A phenylalanine stood out from one helix of the target, an anti-sigma factor from Actinomycetes, at the edge of a nonpolar patch bordered by acidic side chains. The binder set against this site was a 121-residue nanobody, numbered here sequentially along its chain. All structures and binding outcomes described here came from structure prediction, and none was measured.

Target: MGDPQATNGDLVELSVPASSAYLAVLRTTSAGLGARLGLTLDDIEDLRIAVDEACAMLLPIAQANAHLNCRFQLHDDALEVIVSVAAARTELPARDSFAWTVLSALAGEVYSSIDNGRVTITLRKNRG

Starting binder: QVQLQESGGGLVQAGGSLRLSCAASGRIDSYIEFGWYRQAPGKERELVATIFRRGRTAYADSVRGRFTIARDNAKNTVYLQMNSLNPEDTAVYYCNAGEYGGSRYEREQYWGQGTQVTVSS

Folding the sequences together gives this model.
């Protein structure tokens, strides 16, 4: 019998204005999907903080009136959170900055990419 | 609302150690995060170490391996052990608490008054 709370392969997508006023939506969705996947309360707390930090890195570089696009990819043993924005500047903090250190400590697997003016940060929180 | 009081700062020779304490007026296990920030003359305040409620820690690269943040819930105190100090660590060090239930951008934050650390060459 598979994990009744896990939904392998499902994808949830959100688009919110690139503004700190809407980060609660992303945090709440992350918590809900983490719970659905069976992440522990501690892992969900870590994930919520990591999502905030990732968004905090993207908000200052967003184009005017841009949206934060967030894709939540459910895996058997992980939740992948992919946050992107159309950027006015494609510069992220240096990889040795405190922001990246916090993301790594909380999520474990953190990736970034820049493609065609979009900056993306990907967090992967493994169950367990 | 928590009140925070730092202690343990002072003058120390390069290579020395100091332990900062941040005494809280209430339970520290009800806050999502405690952090130590520092501000050197003419520079912006920077976060150098943080400890989250569940015990995970993070450090700025400039202090990793030399500084250790810890907490004692029974004593309602957060510590910063600073080893192998160098003159660039000279700053006012501030304790900060983040209230549970929000991001750094939304949640109430509480600050101590700061404690001076001076590292002589």

That phenylalanine, the target's F98, met the binder's L47, T50 and A60. In CDR2, the binder's F52 lay against the target's I49, V102 and L106, while nearby arginines paired with target carboxylates. CDR3 reached toward the target's D52 and E53.

The R53D/Y59F/S103T variant, set against the starting design, was predicted to be a much weaker binder. The binder's R53 had formed a salt bridge with the target's E45, Y59 had grazed F98 and T101, and S103 had rested against D52. The variant could not be placed reliably. An aspartate facing E45 would plausibly turn attraction into repulsion, though the other substitutions may have contributed.

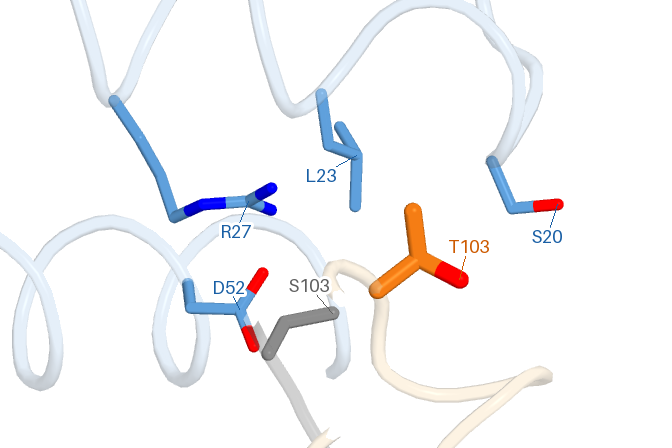
S103T near the target's S20, L23, R27 and D52, with the old side chain gray, the new one orange and target residues blue. Throughout, dashed lines are the polar contacts of just the one model drawn; a bond that most other predictions lack is treated as absent in the text.

Adding R56S/Y100W to the starting design was expected to make binding weaker. In CDR2, R56 had bridged to the target's D46, leaned on L106 and hydrogen-bonded to the backbone of A105, all hard for a short serine to reproduce. Y100, in CDR3, had only brushed the target's E45 and R48. No dependable arrangement emerged to show what the tryptophan did.

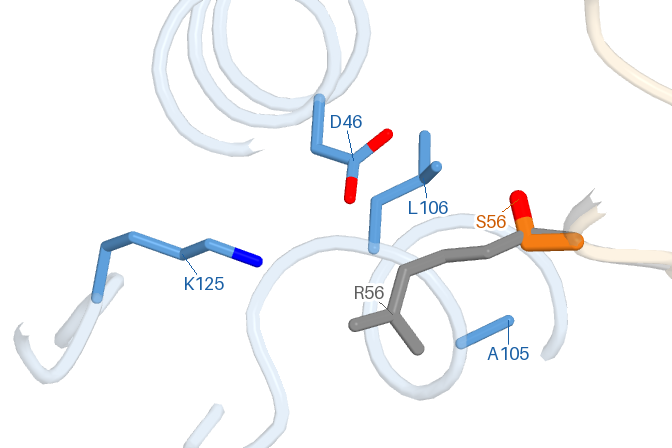
R56S laid onto the earlier design's pose, with the target's D46, A105, L106 and K125.

Under R54G/R104E/Y105G, the modelled interaction with the target was favored. Glycine 54 gave up salt bridges to the target's D42 and D46. The binder's E104 lost the arginine's pairing with E53, and G105 exchanged the tyrosine's contact with A56 for a backbone hydrogen bond to R27. Meanwhile the binder's Y100 settled against the target's R27, and R107 took over the bridge to E53. CDR3 seemed to have found a better seat, and this variant became the best design so far.

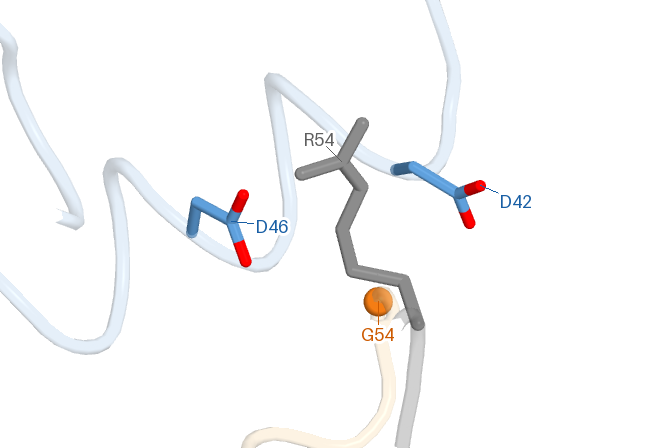
R54G beside the target's D42 and D46.

Once R53K/R56G was introduced into that design, the predicted interaction weakened. Lysine 53 still lay against the target's E45 but formed no salt bridge, and glycine 56 abandoned the arginine's bridges to D43 and D46. New backbone hydrogen bonds from the binder's positions 53 and 54 to D46 apparently did not make up for the lost charge pairs.

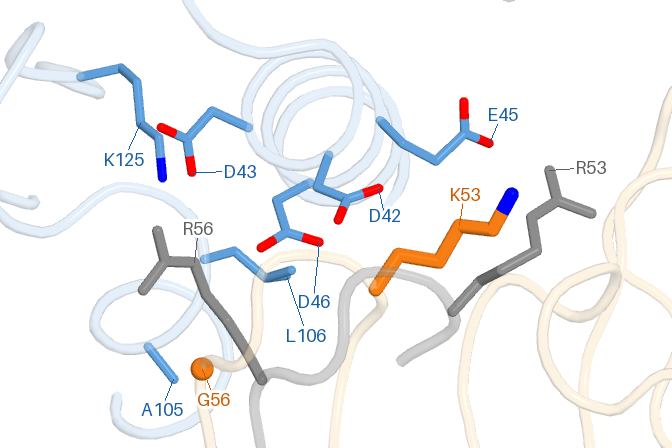
R56G and R53K, with the target's D42, D43, E45, D46 and K125.

The model estimated that R56G/S103G greatly diminished binding. The side chain bridging the target's D43 and D46 was again removed, whereas S103 had no persistent contact to lose. No trustworthy complex was obtained. Glycines in both loops may have added too much flexibility, but the contacts alone did not explain so large a drop.

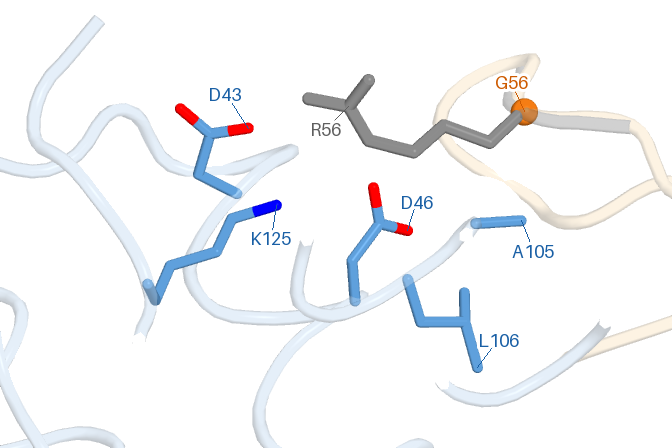
R56G laid onto the earlier design's pose, with the target's D43, D46 and K125.

The F52Y/E106Y variant, set against the best design so far, was a far weaker binder in the prediction, and its position on the target was uncertain. The binder's F52 had sat among the target's I49, V102 and L106, where an added hydroxyl might find neither room nor a polar partner. The binder's E106 had hydrogen-bonded to the target's S20, a bond that a bulky ring might not preserve.

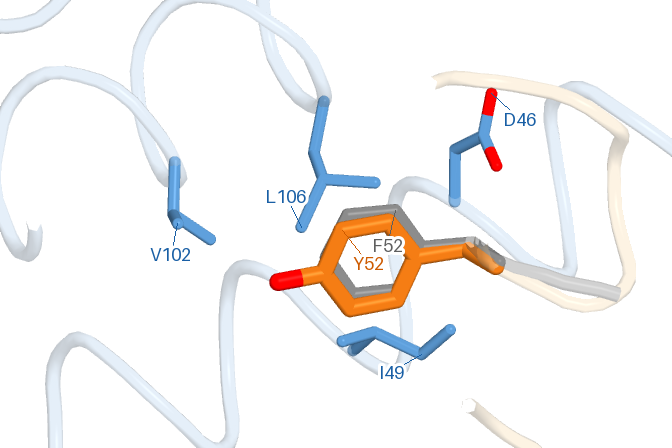
F52Y among the target's D46, I49, V102 and L106.

Adding Y100W/Q109H was predicted to make binding much tighter. Y100 had touched the target's R27 and D52, hydrogen-bonding to the latter. W100 kept both neighbors, extended to R48 and I49, and formed a hydrogen bond with E45. A broad indole suits a surface made of a nonpolar residue and the stems of long charged ones. Position 109 made no lasting contact before or after, so tryptophan was the likelier cause, although its earlier pairing with R56S, on a different CDR3, had fared poorly. This became the best design so far.

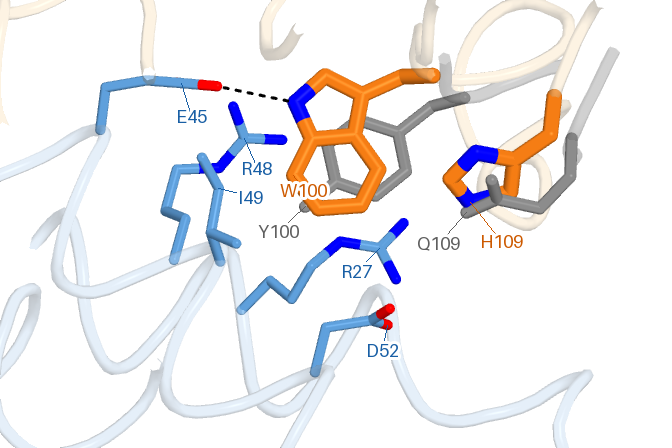
Y100W and Q109H, with the target's R27, E45, R48, I49 and D52.

Under G54R/T57Y/G105Q, the computed interaction was disfavored. The restored R54 bridged to the target's D42, Y57 merely skimmed A105 as threonine had, and Q105 kept the backbone bond to R27. Elsewhere, W100 lost its hydrogen bond to the target's E45, and the binder's E106 lay less closely against S20. The larger side chains may have disturbed the fit by more than a salt bridge could repay.

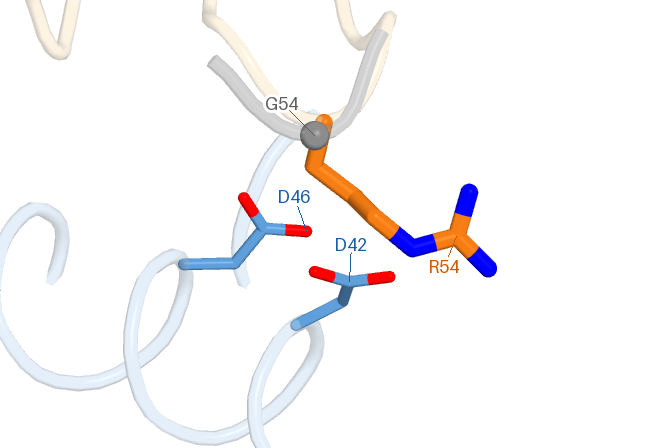
G54R beside the target's D42 and D46.

Once R56S/E106G/R107K was introduced, the modelled interaction weakened. Serine 56 offered a hydrogen bond to the target's D46 in place of salt bridges to D43 and D46, and glycine 106 let go of S20. Lysine 107 paired only with the target's E53, whereas arginine, with its wider guanidinium group, had spanned D52 and E53. Each substitution thinned the polar network, so the loss could not be assigned to one.

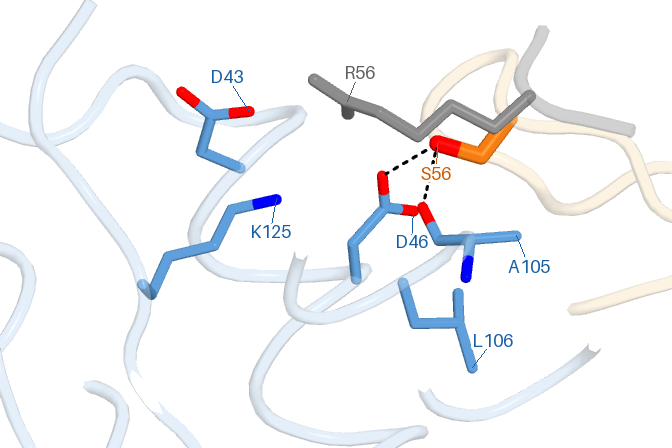
R56S with the target's D43, D46, A105, L106 and K125.

The model estimated that G54R/W100Y/H109Q sharply diminished binding. R54 regained salt bridges to the target's D42 and D46, but the binder's R56 lost its bridge to D43, hinting at competition between the arginines. Y100 retained only the target's R27 from the tryptophan's broad footprint, and position 109 remained unengaged. The result supported the value of the larger ring, though without isolating it.

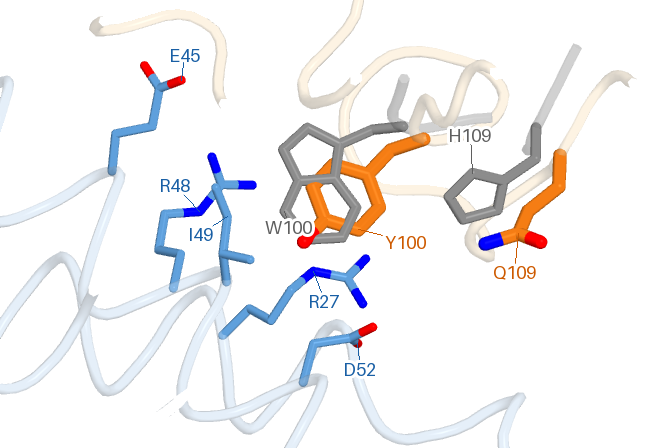
W100Y and H109Q, with the target's R27, E45, R48, I49 and D52.

The G54A/T57N/Y59R variant, set against the best design so far, was predicted to be a stronger binder and took its place. Alanine 54 rested against the target's D42, which glycine had scarcely reached, and the binder's R53 drew closer against E45, although W100 lost its hydrogen bond there. N57 and R59 stayed at the fringe, near the target's A105 and F98 respectively. A methyl group may have filled a small gap without an arginine's bulk, but the contacts left the source of the gain unsettled.

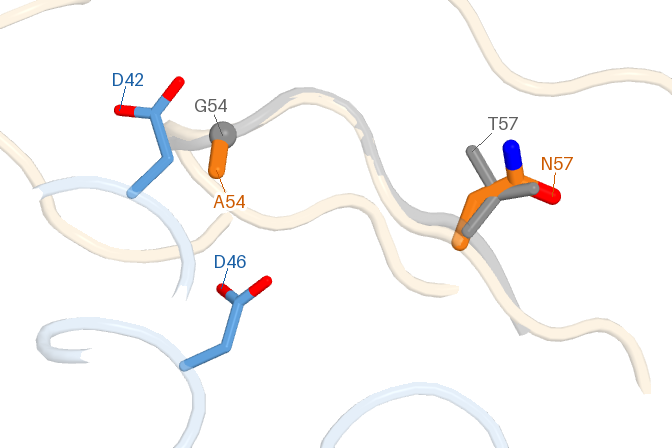
G54A and T57N, with the target's D42 and D46.

Adding R56G/E106D was expected to make binding about the same, and the variant was not carried forward. The bridges from position 56 to the target's D43 and D46 vanished, and the shorter D106 lost the hydrogen bond to S20. However, the binder's F52 gained contact with the target's A105, R53 switched its bridge from E45 to D42, and E33 no longer sat near the like-charged E53. These adjustments perhaps offset the losses, suggesting that the need for R56 depended on its surroundings.

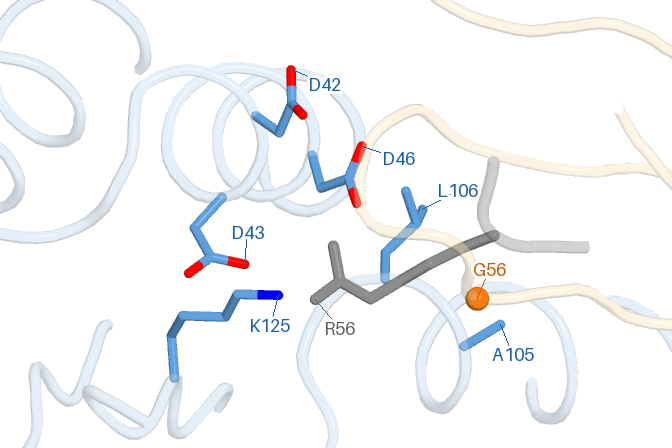
R56G with the target's D42, D43, D46, A105, L106 and K125.

Under R53K/E104K/E106N, the predicted interaction was disfavored. Lysine 53 held no steady contact where arginine had bridged to the target's E45. K104 met the target's A21, and N106 bonded to the backbone of S20, so CDR3 remained engaged. The lost salt bridge was a plausible cause, though a positive charge at 104, near the target's R27, may also have cost something.

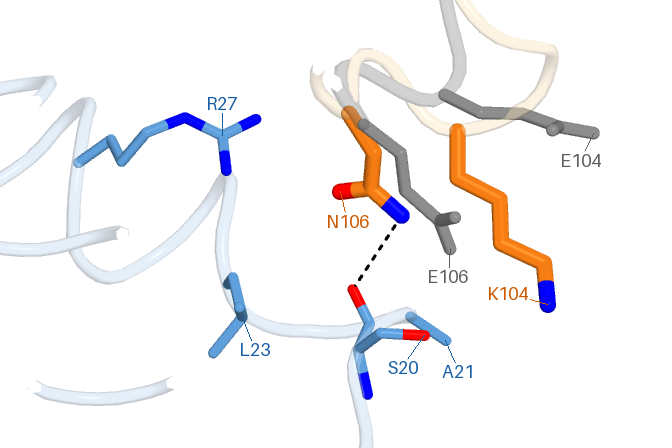
E106N and E104K, with the target's S20, A21, L23 and R27.

Once F52I/N57G/E106L was introduced, the computed interaction weakened greatly, and no reliable binding geometry remained. Branched isoleucine probably could not cover the target's I49, V102 and L106 as the flat ring had. Leucine 106 could not supply the side-chain hydrogen bond to the target's S20, while N57 had made little contact to begin with.

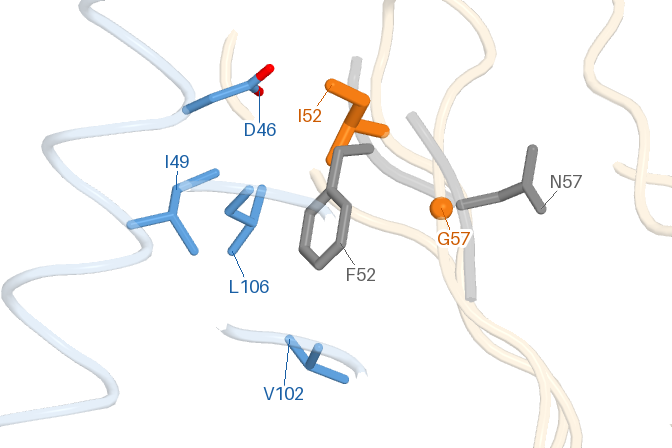
F52I and N57G laid onto the earlier design's pose, with the target's D46, I49, V102 and L106.

The model estimated that F52I/R53E/A58E severely diminished binding, and it could not settle on a placement. Besides removing the ring, this variant put a negative charge where R53 had paired with the target's E45. It put another where the small A58 had nestled against the target's F98, T101 and V102, a largely nonpolar setting ill suited to a carboxylate.

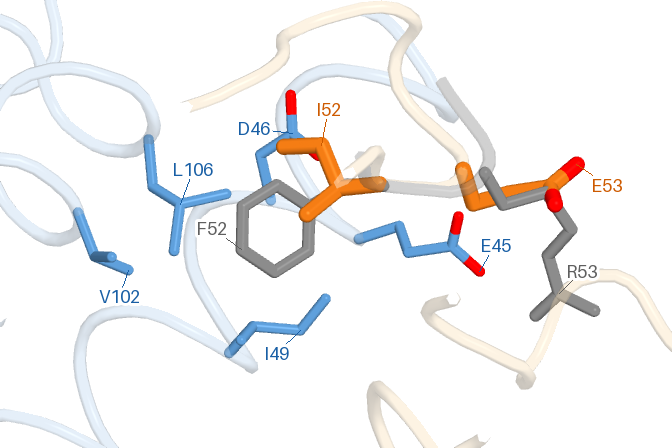
F52I and R53E laid onto the earlier design's pose, with the target's E45, D46, I49, V102 and L106.

The R53K/R56Y/E106I variant, set against the best design so far, was predicted to be a much weaker binder, with no dependable docking position. It replaced both arginines that had bridged to the target's D43, E45 and D46, along with the glutamate bonded to S20. Losing these polar anchors together probably left too little to orient the loops.

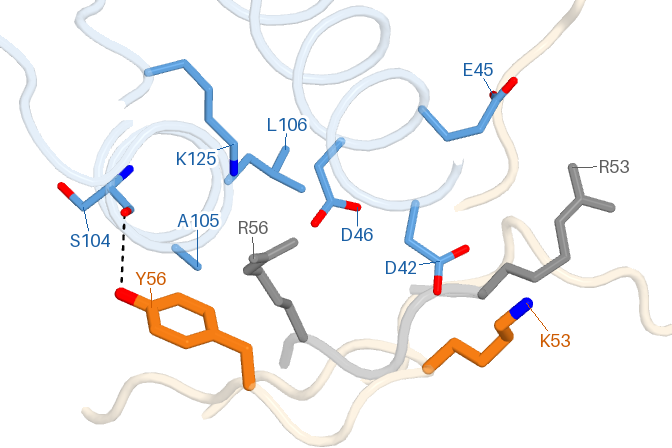
R56Y and R53K, with the target's D42, E45, D46, L106 and K125.

The best design overall was therefore the one completed by G54A/T57N/Y59R. It carried R54A/T57N/Y59R/Y100W/R104E/Y105G/Q109H relative to the start and was predicted to bind far more strongly, through a confidently modelled interface.

Final binder: QVQLQESGGGLVQAGGSLRLSCAASGRIDSYIEFGWYRQAPGKERELVATIFRAGRNARADSVRGRFTIARDNAKNTVYLQMNSLNPEDTAVYYCNAGEWGGSEGEREHYWGQGTQVTVSS

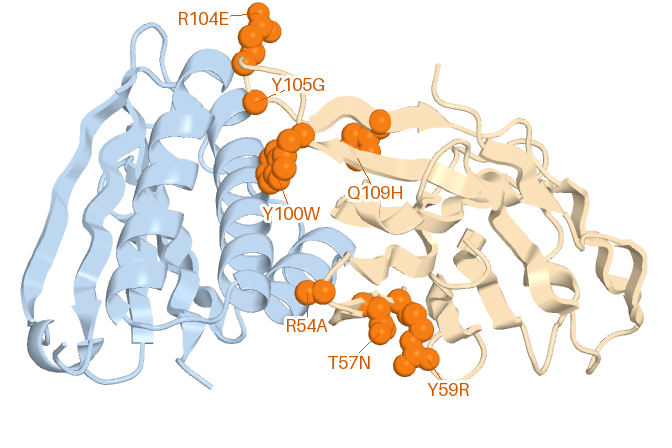
The whole final complex, with the target pale blue, the binder pale orange and side chains that differ from the start as orange spheres.

The predictions favored a binder with two aromatic anchors: F52 against the target's I49, V102 and L106, and W100 across its R27, R48, I49 and D52. The binder's L47, T50, A60 and small A58 covered the target's F98. Around this core they favored arginines at 53 for the target's E45, at 107 for D52 and E53, and, less strictly, at 56 for D43 and D46. The binder's G105 backbone met the target's R27, and E106 provided a polar partner for S20.

Position 54 did best when small, even though an arginine there made salt bridges. The predictions argued against replacing F52 or R53, even with a similar residue, against acidic side chains at 53 or 58, and against bulky, greasy ones at 106. Because substitutions always came in groups, these preferences remained inferences from recurring patterns.